The edge of a β-strand offers backbone hydrogen bonds, but a partner that pairs with it must also accommodate the side chains on either face. On the target, a polyketide cyclase from Mesorhizobium, such a strand lay among aromatic, aliphatic and positively charged groups, so a 93-residue minibinder had to meet nonpolar and charged surface within one small site. All structures and binding effects described here came from prediction, and none was measured.

Target sequence: MNRYTVETMSGAEPVSVSYAKTVSAKSAAEWVTGRNVQDWQEETEWVRVTDNTNRVVYKFAFKSPWDGF

Starting binder sequence: MYAFEVLSGPFAEVPEPLLDQLDALDYPYVMNILPEGDDLYILISFPVEEPSEEDREAIRRAVREGKRRYAEEHPGQARRIPSGIDIRLRRLN

Modelled complex:
């Protein structure tokens, strides 16, 4: 398990910072936010997850359980 | 049902020594940073409802050591720092 830095983002600005030690960057994002995530595709609201050990940055957007609802 | 949580603070900045001590545990966690004015409080959450006595003692020792090292790096502490470790069970329902 690695430590991740998890930042909730609004555009380029971090809104909050948390840390999580877990099995994956996706699990870290989902545990910290309480929401399911998917790959980031330029959404304004998103999550930046940094693996400081491996110096890798992951970018996630939130899933919508339904579109057009 | 109960969530196992540790609340600690105040800190002047993110307590990296505490994160380092928690990382040394073979135990998953989340640390939320809770800003309050110029201070930071932290809430550490663990994914277990009833940790064993061994796990509780390991966590207590890690938090105590992390706070001790933080205090060494911040002599003269700008604000009151609690001397104890506050480990609580919080009811989820």
């Amino acid at each position: 398990m690695n430590r991740y830095t998890v930042e909730t983002m609004s555009g380029a600005e971090p809104v909050s910072v948390s840390y999580a030690k877990t099995v994956s960057a996706k699990s870290a994002a989902e545990w910290v936010t309480g929401r399911n995530v998917q790959d980031w595709q330029e959404e304004t609201e998103w999550v930046r997850v940094t693996d400081n050990t491996n110096r890798v940055v992951y970018k996630f957007a939130f899933k919508s359980p339904w579109d057009g609802f | 049902m109960y969530a196992f949580e540790v609340l600690s603070g105040p800190f002047a900045e993110v307590p990296e020594p505490l994160l380092d001590q928690l990382d040394a545990l073979d135990y998953p966690y989340v640390m939320n940073i809770l800003p309050e004015g110029d201070d930071l409080y932290i809430l550490i959450s663990f994914p277990v409802e009833e940790p064993s006595e061994e796990d509780r003692e390991a966590i207590r020792r890690a938090v105590r050591e992390g706070k001790r090292r933080y205090a060494e790096e911040h002599p003269g502490q700008a604000r009151r720092i609690p001397s104890g470790i506050d480990i609580r069970l919080r009811r989820l329902n």

In the starting model, the binder's second strand ran alongside target residues V17 to K21, its first helix faced target R3, and its second and third strands met a target helix carrying W31 and V32. Each design was made from, and compared with, the best binder so far, called the incumbent. Below, target residues are always labelled as such, and all others belong to the binder.

The first design, P47→F, replaced a third-strand proline that rested against target W31. The binder was predicted to be tighter than the starting sequence and became the incumbent. F47 met the same tryptophan, and its aromatic ring probably covered the indole better than the small proline ring had.

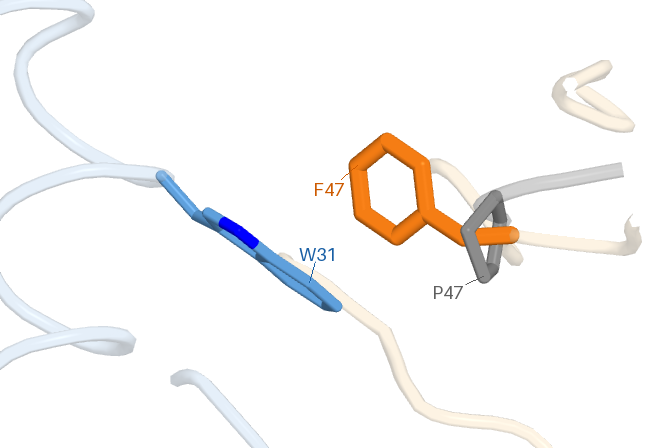
P47→F beside target W31, with the old side chain in gray, the new one in orange and the target in blue. Only one of the repeated predictions is pictured each time, with dashes for its possible hydrogen bonds; the text goes by what most predictions agree on, which may be fewer bonds.

E16→V/P28→D changed a first-helix glutamate that formed a salt bridge with target R3 and a loop proline that lay against target M1 and W31. The pair was predicted to leave an equally good binder, and the incumbent stayed. V16 had no persistent contact, D28 touched target M1 and T22, and the binder's own M1 reached target W31. Either the lost contacts mattered little or the new ones offset them.

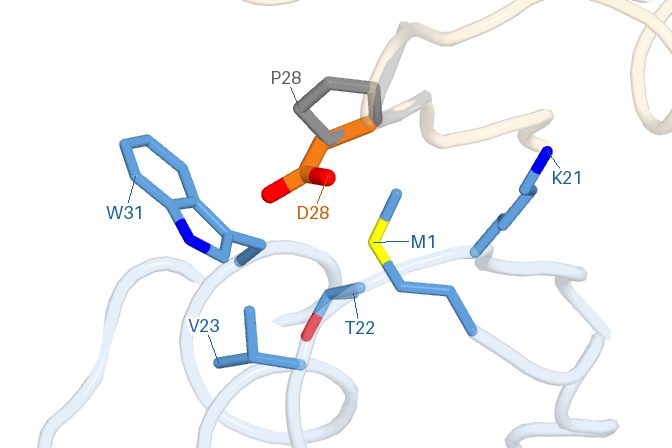
P28→D with target M1, K21, T22, V23 and W31.

D23→I removed a first-helix aspartate that lay against target R3, formed a salt bridge with it and made a backbone hydrogen bond to target K21. The computed result was a large loss in binding. I23 kept only the packing against target R3, while V14, E16 and L19 also lost contacts. New packing by binder M1 and Y29 apparently could not replace the aspartate's polar interactions.

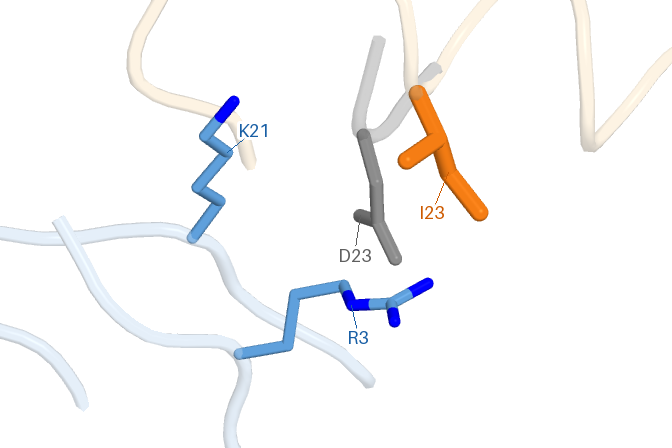
D23→I with target R3 and K21.

I33→Y enlarged a second-strand residue that leaned on target Y19. Predicted binding was looser than the incumbent's. Y33 still met that ring, but V14 lost it, and E16 and L19 lost their contacts with target R3. The bulkier side chain may have pushed the neighbouring loop and helix away.

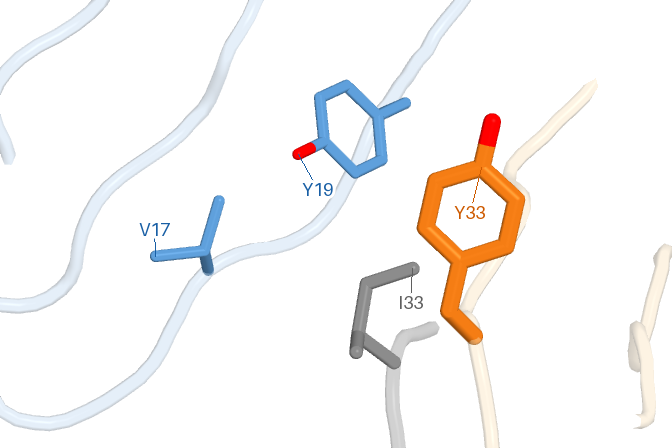
I33→Y with target V17 and Y19.

L19→V shortened a first-helix leucine that touched both target R3 and target Y19. Swapping in valine was predicted to give a much weaker binder. V19 retained both partners, but D20 lost its salt bridge and D23 its packing with target R3. Leucine's length and shape probably helped to position the helix against the arginine.

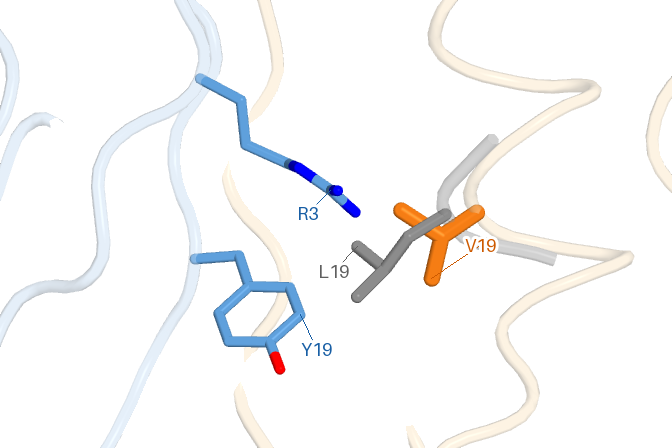
L19→V with target R3 and Y19.

D26→P altered a loop aspartate that only grazed target M1. The prediction was a gain in binding, and this design, which also carried F47, became the incumbent. P26 made just marginal contact with target M1 and K21, so direct packing did not explain the result. Proline may instead have stiffened the loop leading into the second strand.

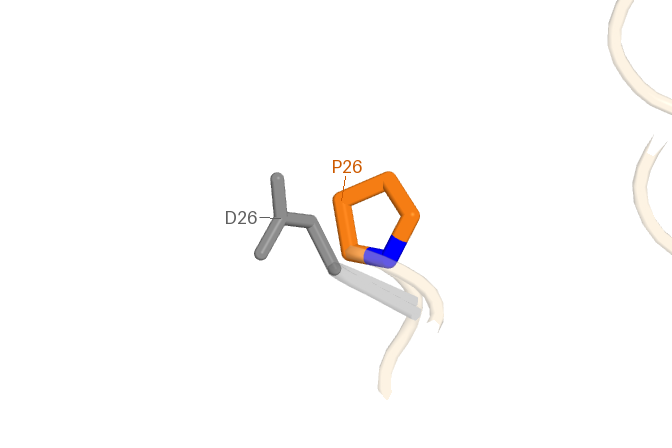
D26→P, with no target residue near enough to be drawn.

N32→H replaced a second-strand asparagine that was hydrogen-bonded to target S18. Modelled binding was on par with the incumbent's, and the change was not retained. H32 preserved the hydrogen bond and added contact with target V32, which was apparently too little to matter by itself.

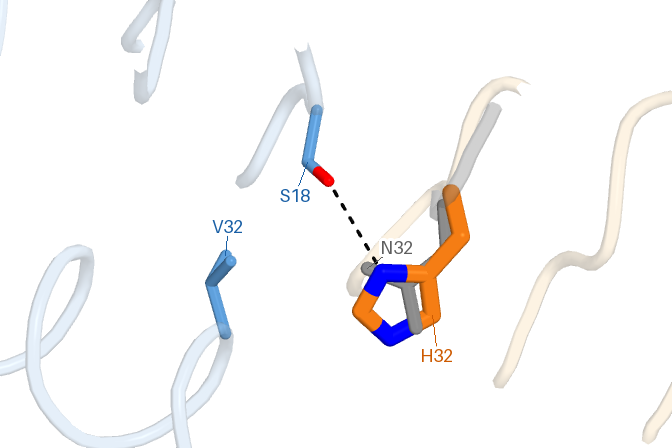
N32→H with target S18 and V32.

M31→Q/I33→L changed two second-strand residues that both packed against target Y19. M31 also paired with that residue's backbone, while I33 touched target V17 and paired with its backbone. A far looser complex was predicted. Both new side chains kept their packing partners, and Y27 gained a backbone hydrogen bond to target K21, but the bond to target V17 disappeared. A polar amide in a nonpolar cluster, a frayed strand pairing or both could have been responsible.

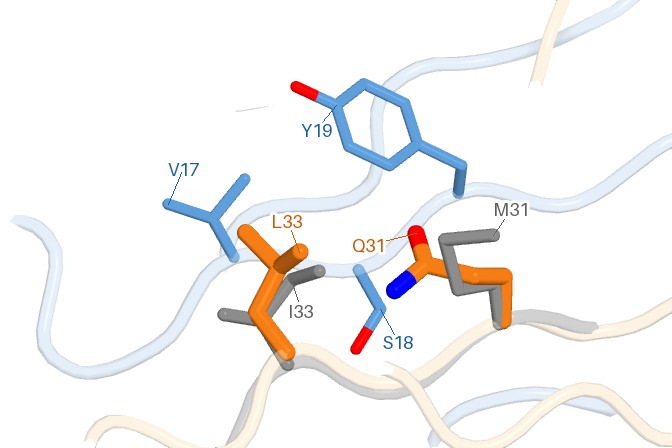
M31→Q/I33→L with target V17, S18 and Y19.

M31→Y changed that methionine alone, placing an aromatic ring where a flexible chain had met target Y19. The binding prediction was a large loss. Y31 kept the backbone pairing and the packing, but V14 and L19 lost target Y19, and I33 no longer packed against target V17. Despite new contacts by binder M1 and P28, the rigid ring seemed to crowd a cluster that methionine could fit into.

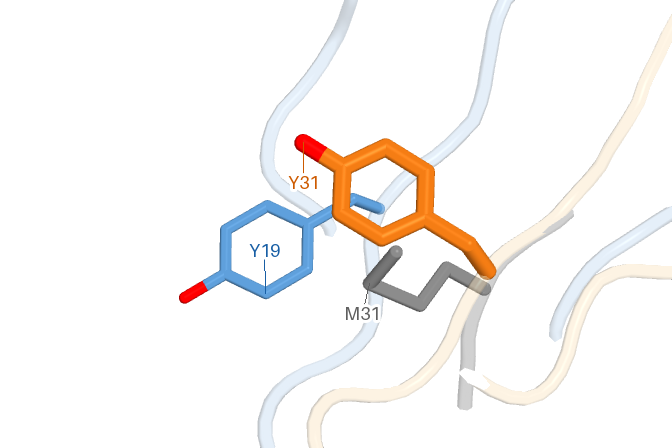
M31→Y with target Y19.

L19→Y put a larger residue in place of the leucine touching target R3 and Y19. The binder was computed to be much looser than the incumbent. The new tyrosine kept both partners, so the contacts offered no explanation. Together with the valine result, this suggested a space closely matched to leucine.

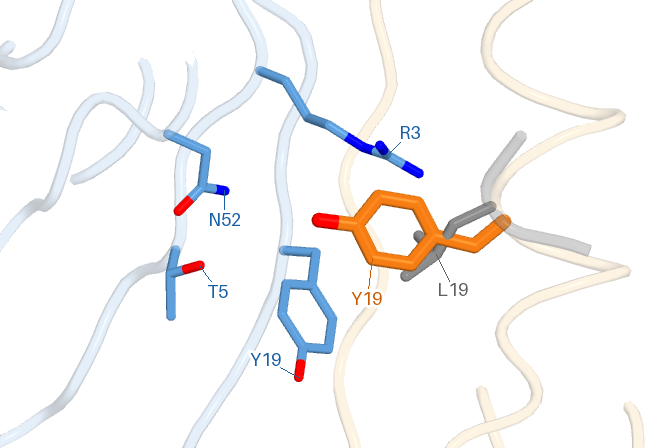
L19→Y with target R3, T5, Y19 and N52.

L22→Y replaced a first-helix leucine that only brushed target K21. The substitution was predicted to leave a weaker binder. Y22 remained equally peripheral, and the cause may have lain in the binder's own packing.

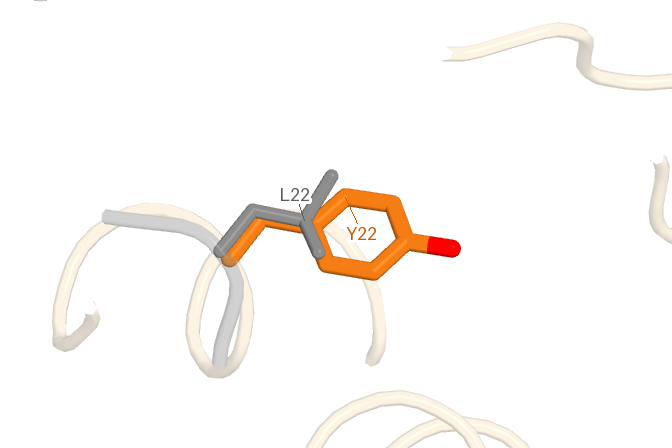
L22→Y, with no target residue within drawing distance.

Y27→F removed the hydroxyl from a loop tyrosine at the fringe of target M1 and K21. No change in binding was predicted, and the incumbent stood. F27 made the same glancing contacts, suggesting that the hydroxyl contributed little.

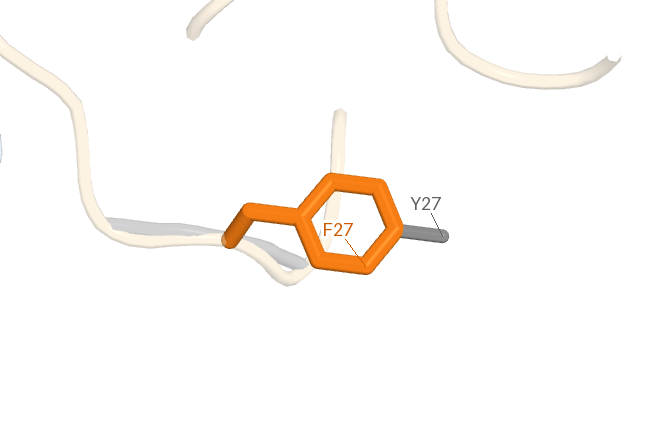
Y27→F, with no target residue close enough to appear.

Y29→D replaced a second-strand tyrosine that lay along target K21 and paired with its backbone. Binding was expected to be looser than the incumbent's. D29 kept the pairing and formed a salt bridge with target R3, and new hydrogen bonds to target K21 arose from D29, L22 and Y27. However, the packing against the lysine vanished, as did the E16 and D20 salt bridges. The added carboxylate may simply have competed for the arginine at the cost of an aromatic contact.

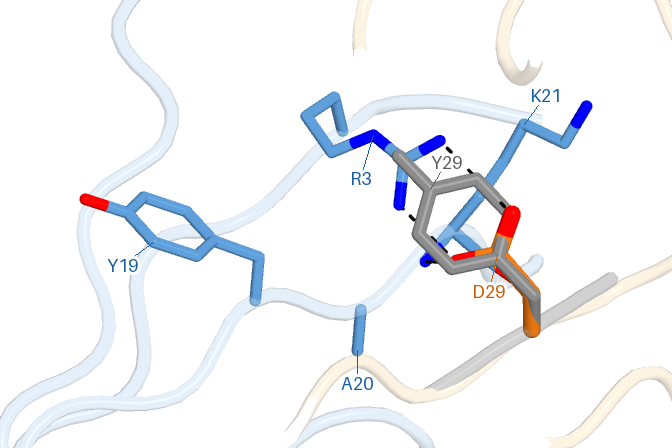
Y29→D with target R3, Y19, A20 and K21.

E16→I exchanged a glutamate salt-bridged to target R3 for a nonpolar residue. Swapping in isoleucine was predicted to leave binding about as strong, and the incumbent was kept. I16 scarcely reached the arginine. As with the earlier design containing V16, this bridge appeared dispensable, perhaps because D20 and D23 still supplied negative charge.

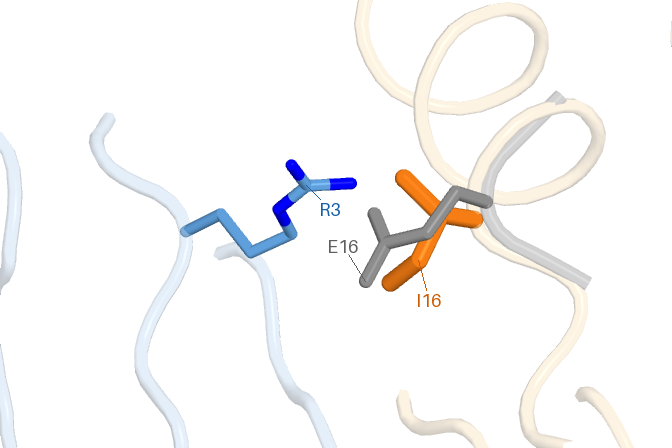
E16→I with target R3.

V14→L lengthened a loop valine that sat against target Y19. The computed effect on binding was a large loss. L14 still touched the ring, and Y27 gained a backbone hydrogen bond to target K21. However, L19 lost target Y19, D20 its salt bridge and I33 its packing against target V17. One extra carbon was apparently enough to displace the neighbours.

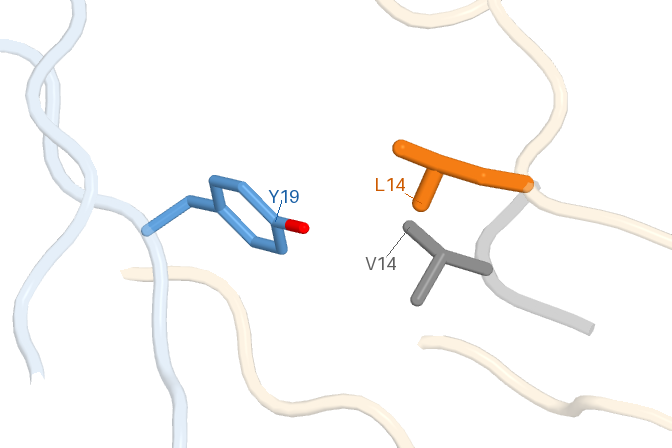
V14→L with target Y19.

N32→H/I42→A again replaced the asparagine bonded to target S18 and also truncated a third-strand isoleucine that had no lasting contact with the target. The binder was predicted to be tighter and became the incumbent. H32 kept the bond and touched target V32, while A42 stayed out of the interface. Because N32→H alone had been neutral, the gain seemed to require I42→A, either independently or with the histidine. The contacts did not show why, although the binder's sheet may have settled differently.

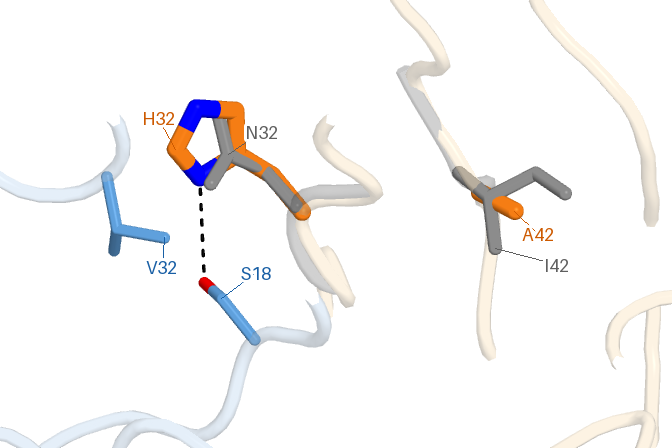
N32→H/I42→A with target S18 and V32.

A24→R/R56→L changed one residue in each of the first two helices, neither in regular contact with the target. The pair was predicted to yield an equally good binder and was not carried forward. Neither new side chain engaged the target, consistent with positions outside the interface.

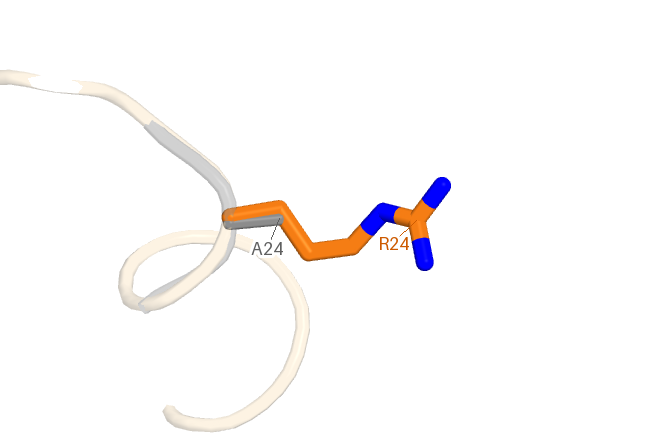
A24→R, with no target residue near enough to be shown.

D23→W placed a large aromatic group at the aspartate that engaged target R3 and K21. The prediction was a loss in binding. W23 spread across target M1, N2, R3 and K21 and kept the backbone hydrogen bond, and Y29 gained contact with target A20. Yet target R3 lost its salt bridges to positions 16 and 23 and its contact with L19. As with isoleucine, nonpolar surface seemed a poor substitute for the charge.

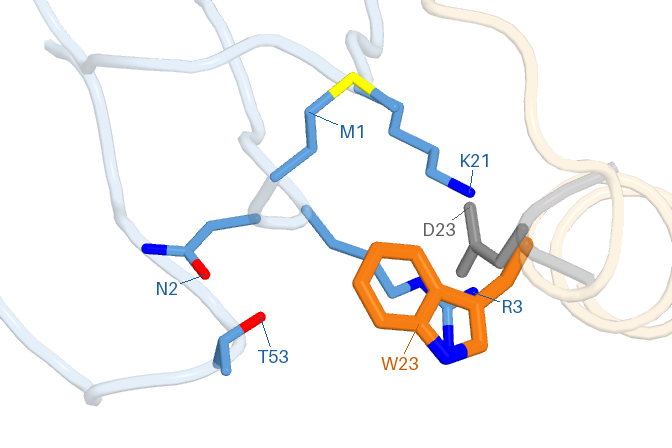
D23→W with target M1, N2, R3, K21 and T53.

F47→Y added a hydroxyl to the phenylalanine resting against target W31. Predicted binding was on par with that of the incumbent, which was retained. Y47 made the same contact, suggesting that the aromatic ring was the useful feature.

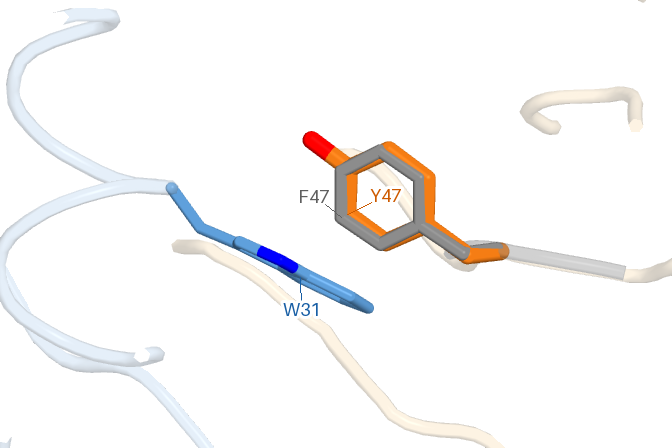
F47→Y with target W31.

The best design overall carried D26→P/N32→H/I42→A/P47→F. It was predicted to bind far better than the starting sequence, and its interface was modelled with confidence.

Best binder sequence: MYAFEVLSGPFAEVPEPLLDQLDALPYPYVMHILPEGDDLYALISFFVEEPSEEDREAIRRAVREGKRRYAEEHPGQARRIPSGIDIRLRRLN

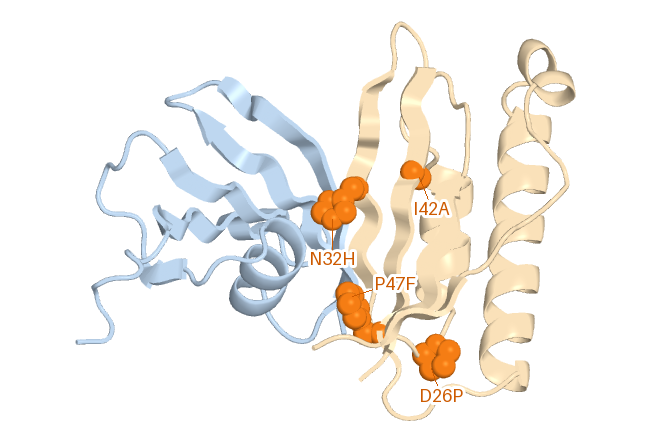
The whole final complex, with the target in pale blue, the binder in pale orange and the side chains that differ from the start as orange spheres.

Taken together, the predictions favoured a binder whose strand paired with the backbone of target K21, Y19 and V17 through positions 29, 31 and 33. Around target Y19 they favoured closely fitted nonpolar side chains, namely V14, L19, M31 and I33. Target R3 was best met by an acidic helix face, with aspartate at 23 alongside D20, whereas the charge at 16 was optional. The preferred interface also had tyrosine at 29 along target K21, V30 against the target helix (never varied), a hydrogen-bonding residue at 32 and phenylalanine or tyrosine at 47 against target W31. Away from the main contacts, the models favoured proline at 26, leucine over tyrosine at 22, and alanine at 42 in combination with H32. They argued against enlarging or reshaping the cluster around target Y19, trading D23 for hydrophobic bulk, and replacing Y29 with another acid, even where such changes created new contacts.